Antibody variants against a CHY-type domain-containing protein

The target was a CHY-type domain-containing protein from Lactobacillales, possibly a single domain of it, with this sequence: MQEAREIRGLDLDREGRCRHYHLPVDVLALYCATCQAYYACYQCHAALADHDFTLIQKDQKGALLCGVCRTSFDQETYRALGHCPRCQAAFNPACQRHAGLYFASEKEKNHNGGVRFNER

Its site combined helices and loops, largely from the C-terminal portion. The binder was an antibody Fv, numbered here sequentially along each chain, and it started as: VH: QVQLQQSGPRLVRPSQTLSLTCAISGDSIKSRGTFWSWIRQSPSRGLEWLGRTNYDDKWQNDYAVSVKSRITVNPDTSRNQFTLQLNSVTPEDTALYYCARIRLVRSGGPTEYFDYWGQGTLVTVSS VL: QSALTQPASVSGSPGQSITISCTGTSSDIAGMNSFNWYQQHPDKAPKVLLYEVSKRASGVSSRFSGSKSGNTASLTISGLQAEDQADYHCSSEGLEEPIVFGGGTKLTVL

Folding the sequences together gives this model.
């Protein structure tokens, strides 16, 4: 028996919407390699984990999870489609626009994570 | 201190291409967490975002739905500037055009806002 | 038919408080905490006042404050001064476009 993948977060609904993001399209979850778990959003990770979100590396498999059908997929697929590759569920386009908070760039390839924009 | 300096013609004939340039000083056009944007303003439509470019391992563009078929925003890294091209203009494109920098900050969640603006260029489209 | 609705004008007397509203819809706006406010004096470019609903940009007086209830963001100016007479624009992150502006509000100080 294959179990459904679990999503961590605050005030979750069945499709992975959380306290912070609860629009119909807020059904994308992100994998933190340090936690080895999926989180509904960046703020949910900040509330529940004891470390900064570990940036998703370009070669990391299965780092994205559709909350609707619980299919995992890669950031390359996510950036190309903007919706679930299996069930076609639309994702909030703002997540792609804010990619620097979740995905490592070529110059940020490191294991300790964290995004440093305008740190002052 | 970041400064954005605009240049380009102020009168354009209908059906021609409107072209404006925004030169950046005090920052790099490839800076992480920034977007380089064009906005216009008219009495009838107020402020209207047109499009932007940013670098994240490669150049990306986003365009407003209303102008998507006619607009191009081009970065030029060697000159640290970016351009607006708006094709097939009509008198409806008469407006005050601004370039501006968008900063993406993390402060409780992702936030984008315009922190530096160019001086503005009033472009008239008329015969 | 802007995705963000602002009153066309508001007025107040020196020393009073005024509030400018900005209302979006969940079908058009991507994030509940992405509201920003800009001040624009005549013949000048806009200048950011508030971002992320209530956070003041550097150098902005504490007389400017922001709040949100549901889909409505509010800019409040307390201790109104003559130099506060300007246009005020809200913006937010849209679902179809990354940036959506309201129609603007002209503040007159009487």
């Amino acid at each position: 028996m294959q179990e459904a993948r679990e999503i961590r977060g605050l005030d979750l609904d069945r499709e992975g919407r959380c306290r912070h993001y609860h629009l119909p399209v807020d059904v994308l979850a992100l994998y933190c390699a340090t936690c080895q778990a999926y989180y509904a959003c960046y703020q949910c990770h900040a509330a529940l984990a004891d470390h900064d979100f570990t940036l998703i590396q370009k070669d990391q498999k299965g780092a994205l999870l559709c909350g609707v059908c619980r299919t995992s997929f890669d950031q390359e697929t996510y950036r190309a489609l903007g919706h679930c590759p299996r069930c076609q569920a639309a994702f909030n386009p703002a997540c792609q626009r804010h990619a620097g908070l979740y995905f490592a760039s070529e110059k940020e390839k490191n294991h300790n994570g964290g995004v440093r924009f305008n740190e002052r | 201190q970041v400064q954005l300096q605009q240049s380009g013609p102020r009168l354009v004939r209908p059906s021609q291409t409107l072209s404006l340039t925004c030169a950046i000083s005090g920052d790099s056009i490839k800076s992480r967490g920034t977007f380089w944007s064009w906005i216009r303003q008219s009495p009838s439509r107020g402020l209207e975002w047109l499009g932007r470019t940013n670098y994240d391992d490669k150049w990306q563009n986003d365009y407003a739905v209303s102008v998507k078929s006619r607009i191009t925003v081009n970065p030029d890294t060697s000159r640290n500037q970016f351009t607006l091209q708006l094709n097939s203009v009509t008198p409806e494109d008469t407006a005050l055009y601004y370039c501006a920098r968008i900063r993406l900050v993390r402060s409780g969640g992702p936030t984008e806002y315009f922190d530096y603006w160019g001086q503005g260029t009033l472009v008239t489209v008329s015969s | 038919q802007s995705a963000l609705t602002q009153p066309a004008s508001v007025s107040g007397s020196p020393g009073q408080s005024i509030t400018i509203s900005c209302t979006g819809t969940s079908s058009d706006i991507a994030g509940m905490n992405s509201f920003n406010w800009y001040q624009q004096h005549p013949d000048k470019a806009p200048k950011v006042l508030l971002y992320e609903v209530s956070k003041r940009a550097s150098g902005v007086s504490s007389r400017f404050s922001g709040s949100k209830s549901g889909n409505t963001a509010s800019l409040t100016i307390s201790g109104l001064q003559a130099e506060d007479q300007a246009d005020y624009h809200c913006s937010s992150e849209g679902l179809e476009e990354p940036i959506v502006f309201g129609g603007g509000t002209k503040l007159t100080v009487l």

All structures and binding effects described here came from computation and would have to be confirmed at the bench.

Initially, CDR-L3 gathered around target R97, while CDR-H3 lay against target Y42, H98, L101, F117 and N118. Each design made one swap in the incumbent, the best sequence up to that point.

The first design made the heavy-chain swap G108E in CDR-H3, where the glycine grazed target Q43. Predicted affinity was essentially unchanged. The glutamate only brushed target Y42 and Q43, apparently finding no useful partner.

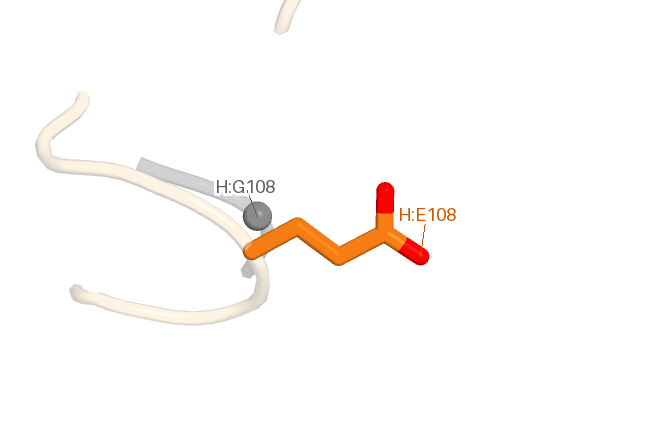
Heavy-chain G108E, with the old side chain gray and the new one orange; target residues, blue in these close-ups, are here too distant to be drawn. In every panel, a dashed line is a polar contact in that particular model; the text counts only contacts that most of the models share.

Heavy-chain G108S put a small polar side chain on the same glycine near target Q43. This too was predicted to leave stability about the same. Serine skimmed target Y42 and Q43 much as glutamate had.

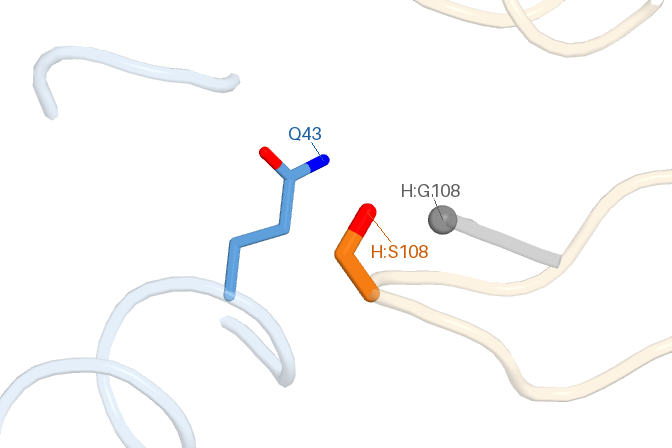
Heavy-chain G108S beside target Q43.

In CDR-H1, heavy-chain R32K replaced an arginine that hydrogen-bonded to target S105 and formed a salt bridge with target E108. Predicted affinity hardly moved. Lysine gave up those interactions for a glancing touch on target F117, suggesting that they contributed little net energy, as is common for polar pairs competing with water.

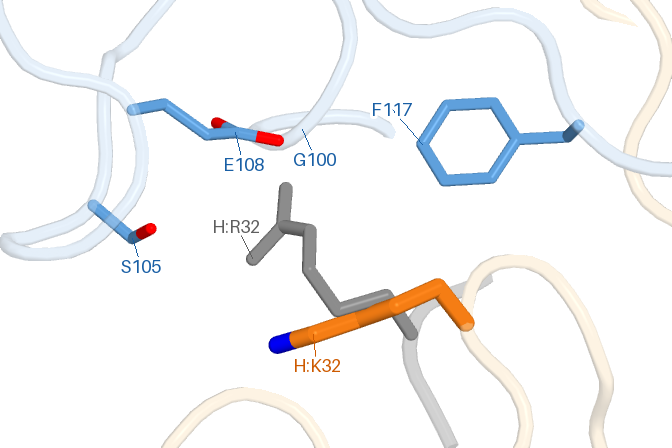
Heavy-chain R32K with target G100, S105, E108 and F117.

Heavy-chain R106P changed a CDR-H3 arginine that hydrogen-bonded to target Y42 and rested on Y42 and L101. The swap was computed to be roughly neutral. Proline kept that packing, added target F117 and bonded to Y42 through its backbone, so a positive charge seemed dispensable here.

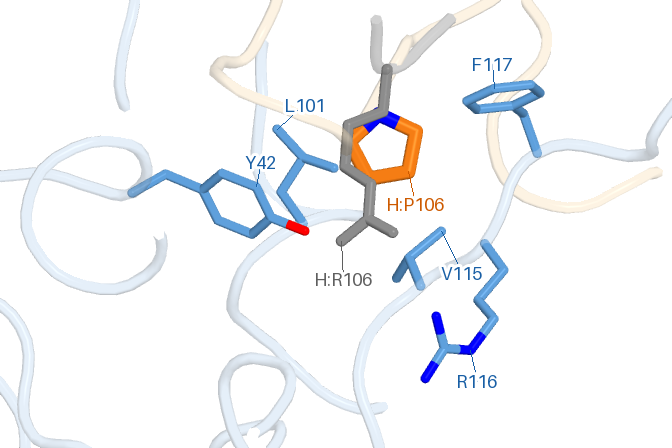
Heavy-chain R106P among target Y42, L101, V115, R116 and F117.

Light-chain E93T altered a CDR-L3 glutamate that lay against target A94, paired with the charge of R97 and hydrogen-bonded to H98. Predicted affinity was lower. The variant could not be placed reliably on the target, so its contacts were unknown, but a short, neutral threonine probably could not replace the carboxylate's reach and charge.

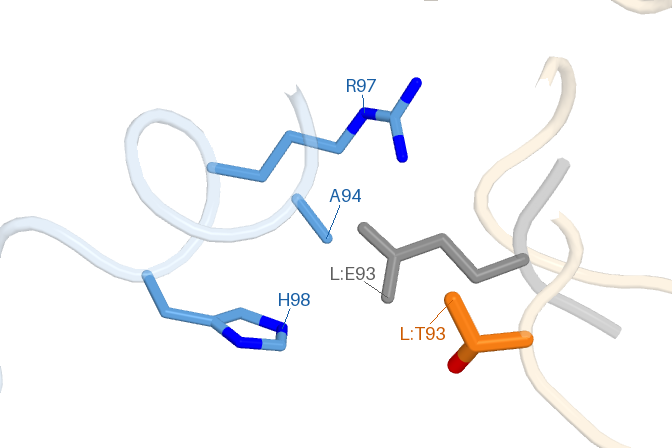
Light-chain E93T with target A94, R97 and H98.

Next door, light-chain G94F added an aromatic ring to a glycine whose backbone hydrogen-bonded to target R97. The swap was predicted to stabilize the complex, and this design became the incumbent. The backbone bond persisted, with no new contact for the ring. Elsewhere, heavy-chain R106 traded its packing and side-chain bond with target Y42 for a backbone bond, and gained a hydrogen bond to the target G100 backbone and a salt bridge with target E108. The benefit may therefore have been indirect, through loop shape or seating.

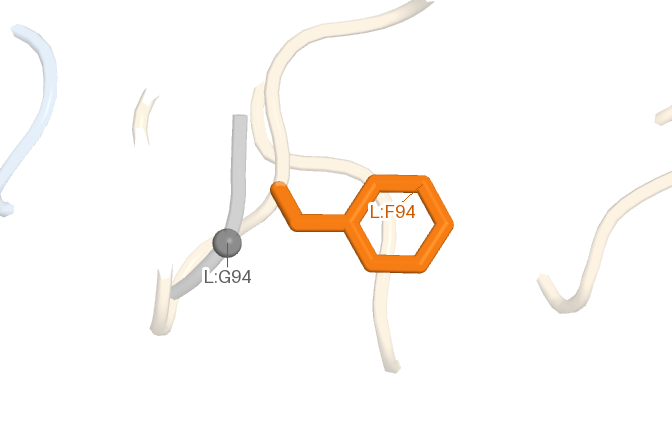
Light-chain G94F, with no target residue near enough to draw.

In CDR-L1, light-chain I29F enlarged an isoleucine that just reached target L23. Predicted affinity fell far below the incumbent's, and no dependable binding geometry emerged. That faint contact did not explain the drop; perhaps the isoleucine supported its own loop in a space unsuited to a ring.

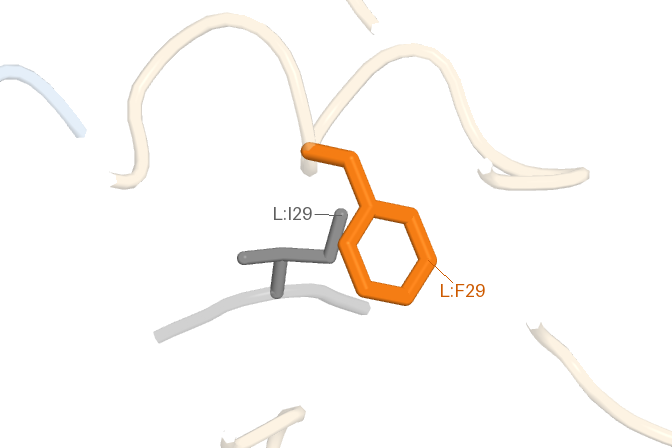
Light-chain I29F laid onto the earlier design's pose, with no target residue in drawing range.

Heavy-chain G108E was then made alongside light-chain F94, a background in which the glycine had no persistent target contact. Predicted affinity was higher, and the swap was carried forward. The glutamate had no lasting partner either, although heavy-chain R106 gained a hydrogen bond to the target V115 backbone. An effect on CDR-H3 conformation was plausible, and the earlier neutral result suggested that it depended on the background.

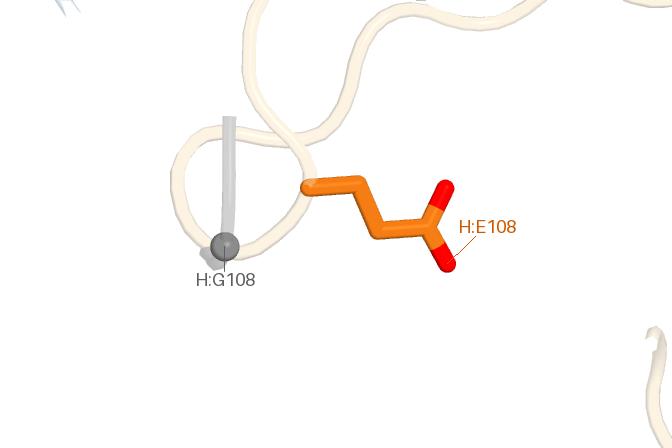
Heavy-chain G108E with the old binder laid onto the new pose and no target residue close enough to show.

Light-chain M32L exchanged a CDR-L1 methionine that leaned on target H20 and shared a backbone-to-backbone hydrogen bond with it. The complex was predicted to be about as stable as before, and the incumbent stayed. Leucine reproduced these contacts, so either hydrophobic side chain apparently served.

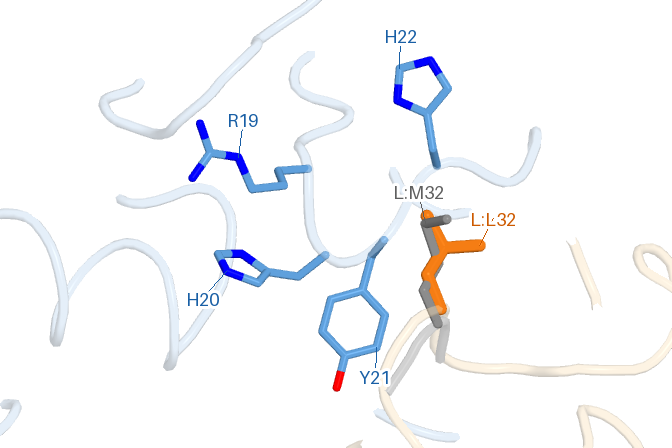
Light-chain M32L alongside target R19, H20, Y21 and H22.

Heavy-chain R106F replaced the CDR-H3 arginine, which by now lay on target F117, bonded through its backbone to target Y42 and hydrogen-bonded to the V115 backbone. The swap was predicted to destabilize the complex. Phenylalanine sat against target Y42 and L101 without those bonds, while heavy-chain D57 lost its hold on target E106 and heavy-chain P110 left target Q43. Since proline had been tolerated in the starting design, the bulky ring seemed a likelier cause than the missing charge.

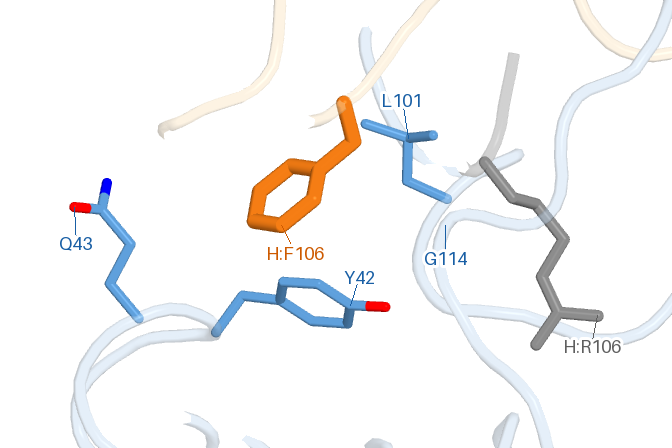
Heavy-chain R106F with target Y42, Q43, L101 and G114, the old binder laid onto the new pose.

In CDR-H2, heavy-chain D57Y replaced an aspartate that formed a salt bridge with target K58, touched S105 and E106, and hydrogen-bonded to the E106 backbone despite their like charges. Predicted affinity came out lower. Tyrosine merely rested against target K58 and E106, and heavy-chain R106 exchanged its bonds to target Y42 and V115 for packing on Y42. The aspartate's polar interactions were probably worth more than relief from the repulsion.

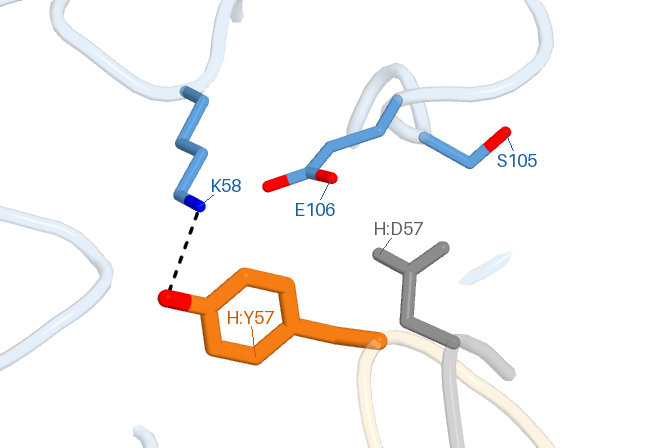
Heavy-chain D57Y with target K58, S105 and E106.

Heavy-chain G109P stiffened CDR-H3 at a glycine in light contact with target Y42 and L101. It was predicted to destabilize the complex severely. Proline grazed target Y21 and Q43 instead, heavy-chain R106 lost its backbone bond to target Y42, and heavy-chain P110 came off target Q43. The loop may have needed backbone angles that glycine allows and proline forbids.

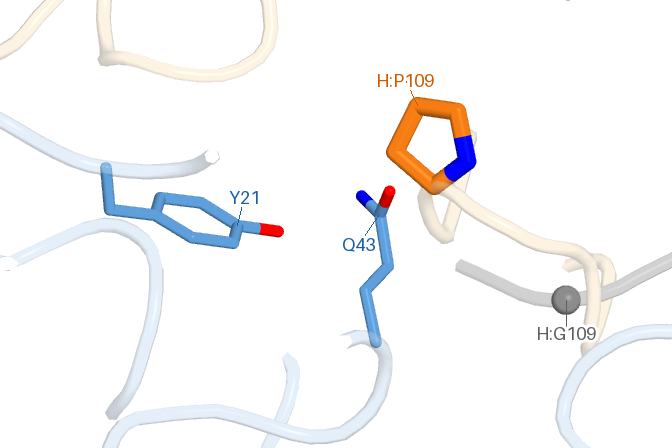
Heavy-chain G109P near target Y21 and Q43, the old binder laid onto the new pose.

Heavy-chain R52G removed a CDR-H2 side chain that only skimmed target R97. Predicted affinity was much lower. Glycine made no sustained contact, heavy-chain R106 lost its bond to target V115, and light-chain L95 left target P93. Meanwhile, light-chain N33 gained a hydrogen bond to target Q43 and light-chain E93 settled against target R97. Such scattered changes suggested that the arginine had helped organize the neighboring loops.

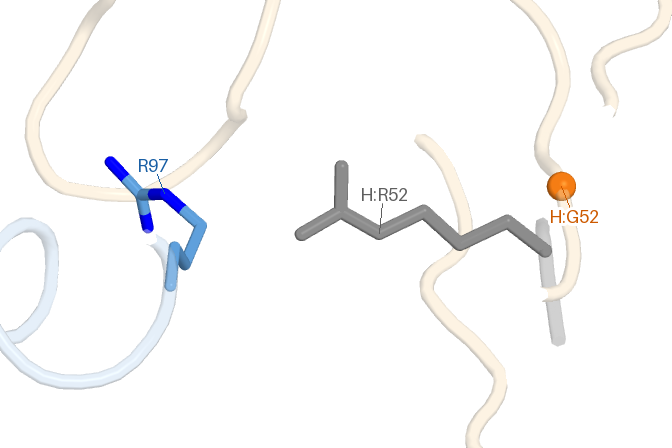
Heavy-chain R52G beside target R97.

In CDR-H1, heavy-chain G33L gave a side chain to a glycine that brushed target F117. Predicted affinity rose, making this design the incumbent. Leucine nestled against target G100, L101 and F117, probably burying a hydrophobic patch that glycine could not cover. Heavy-chain R106 gained packing on target Y42 but lost its bonds to Y42 and V115, and heavy-chain R32 lost a bond to the target F103 backbone, so those hydrogen bonds appeared not to be essential.

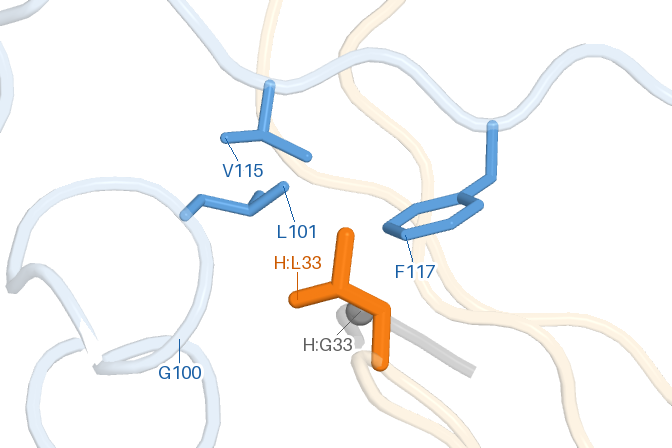
Heavy-chain G33L with target G100, L101, V115 and F117.

Heavy-chain Q60Y changed a CDR-H2 glutamine in marginal contact with target R79. Predicted affinity stayed level, and the swap was not kept. Tyrosine lay along R79 and hydrogen-bonded to it, perhaps only repaying the cost of displacing water.

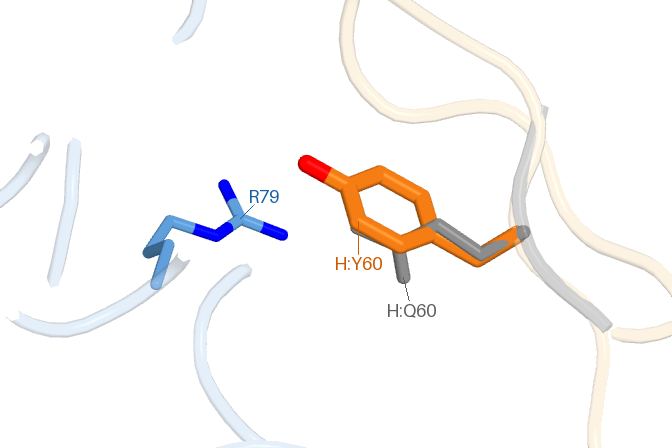
Heavy-chain Q60Y next to target R79.

Light-chain P98E put an acid in place of a CDR-L3 proline that rested on target R97. The swap was predicted to destabilize the complex greatly. Glutamate still lay against R97 but formed no salt bridge, so it may have sacrificed the proline's rigidity while crowding an unpaired charge near light-chain E93.

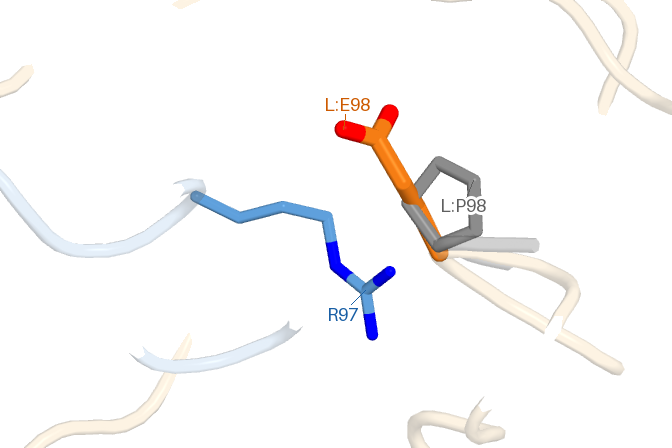
Light-chain P98E next to target R97.

The best design overall combined light-chain G94F with heavy-chain G108E and G33L, and its predicted affinity was far higher than the start's. Its sequence was: VH: QVQLQQSGPRLVRPSQTLSLTCAISGDSIKSRLTFWSWIRQSPSRGLEWLGRTNYDDKWQNDYAVSVKSRITVNPDTSRNQFTLQLNSVTPEDTALYYCARIRLVRSEGPTEYFDYWGQGTLVTVSS VL: QSALTQPASVSGSPGQSITISCTGTSSDIAGMNSFNWYQQHPDKAPKVLLYEVSKRASGVSSRFSGSKSGNTASLTISGLQAEDQADYHCSSEFLEEPIVFGGGTKLTVL

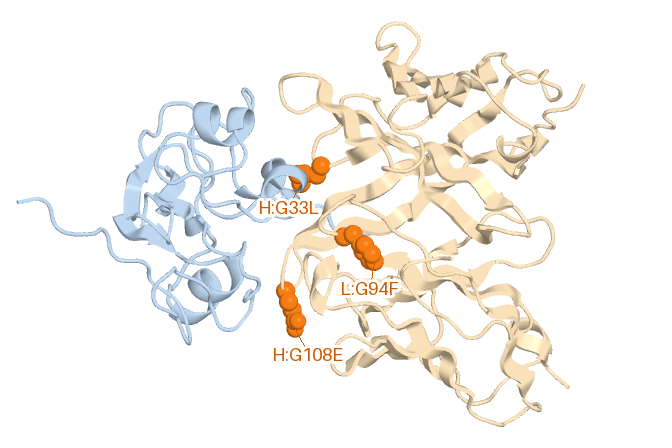
The whole final complex, with the target pale blue, the binder pale orange and the side chains that differ from the start as orange spheres.

Taken together, the predictions favored a binder that met target R97 and H98 with an acid at light-chain 93, supported by backbone hydrogen bonds from light-chain 94 and 95 and a proline at light-chain 98. They favored nonpolar cover over target Y42, L101 and F117, supplied by leucine at heavy-chain 33 along with heavy-chain L104, P110 and R106, where proline was also tolerated in the starting background. Heavy-chain D56 and D57 supplied acids for target R79 and K58, respectively, though only D57 was tested. Light-chain F94 and, in its presence, heavy-chain E108 were preferred without evident side-chain contacts.

The predictions disfavored threonine at light-chain 93, glutamate at light-chain 98, and the aromatic rings tried at heavy-chain 57 and 106. They also favored keeping light-chain I29 and heavy-chain R52 and G109, which scarcely met the target but probably shaped the loops that did.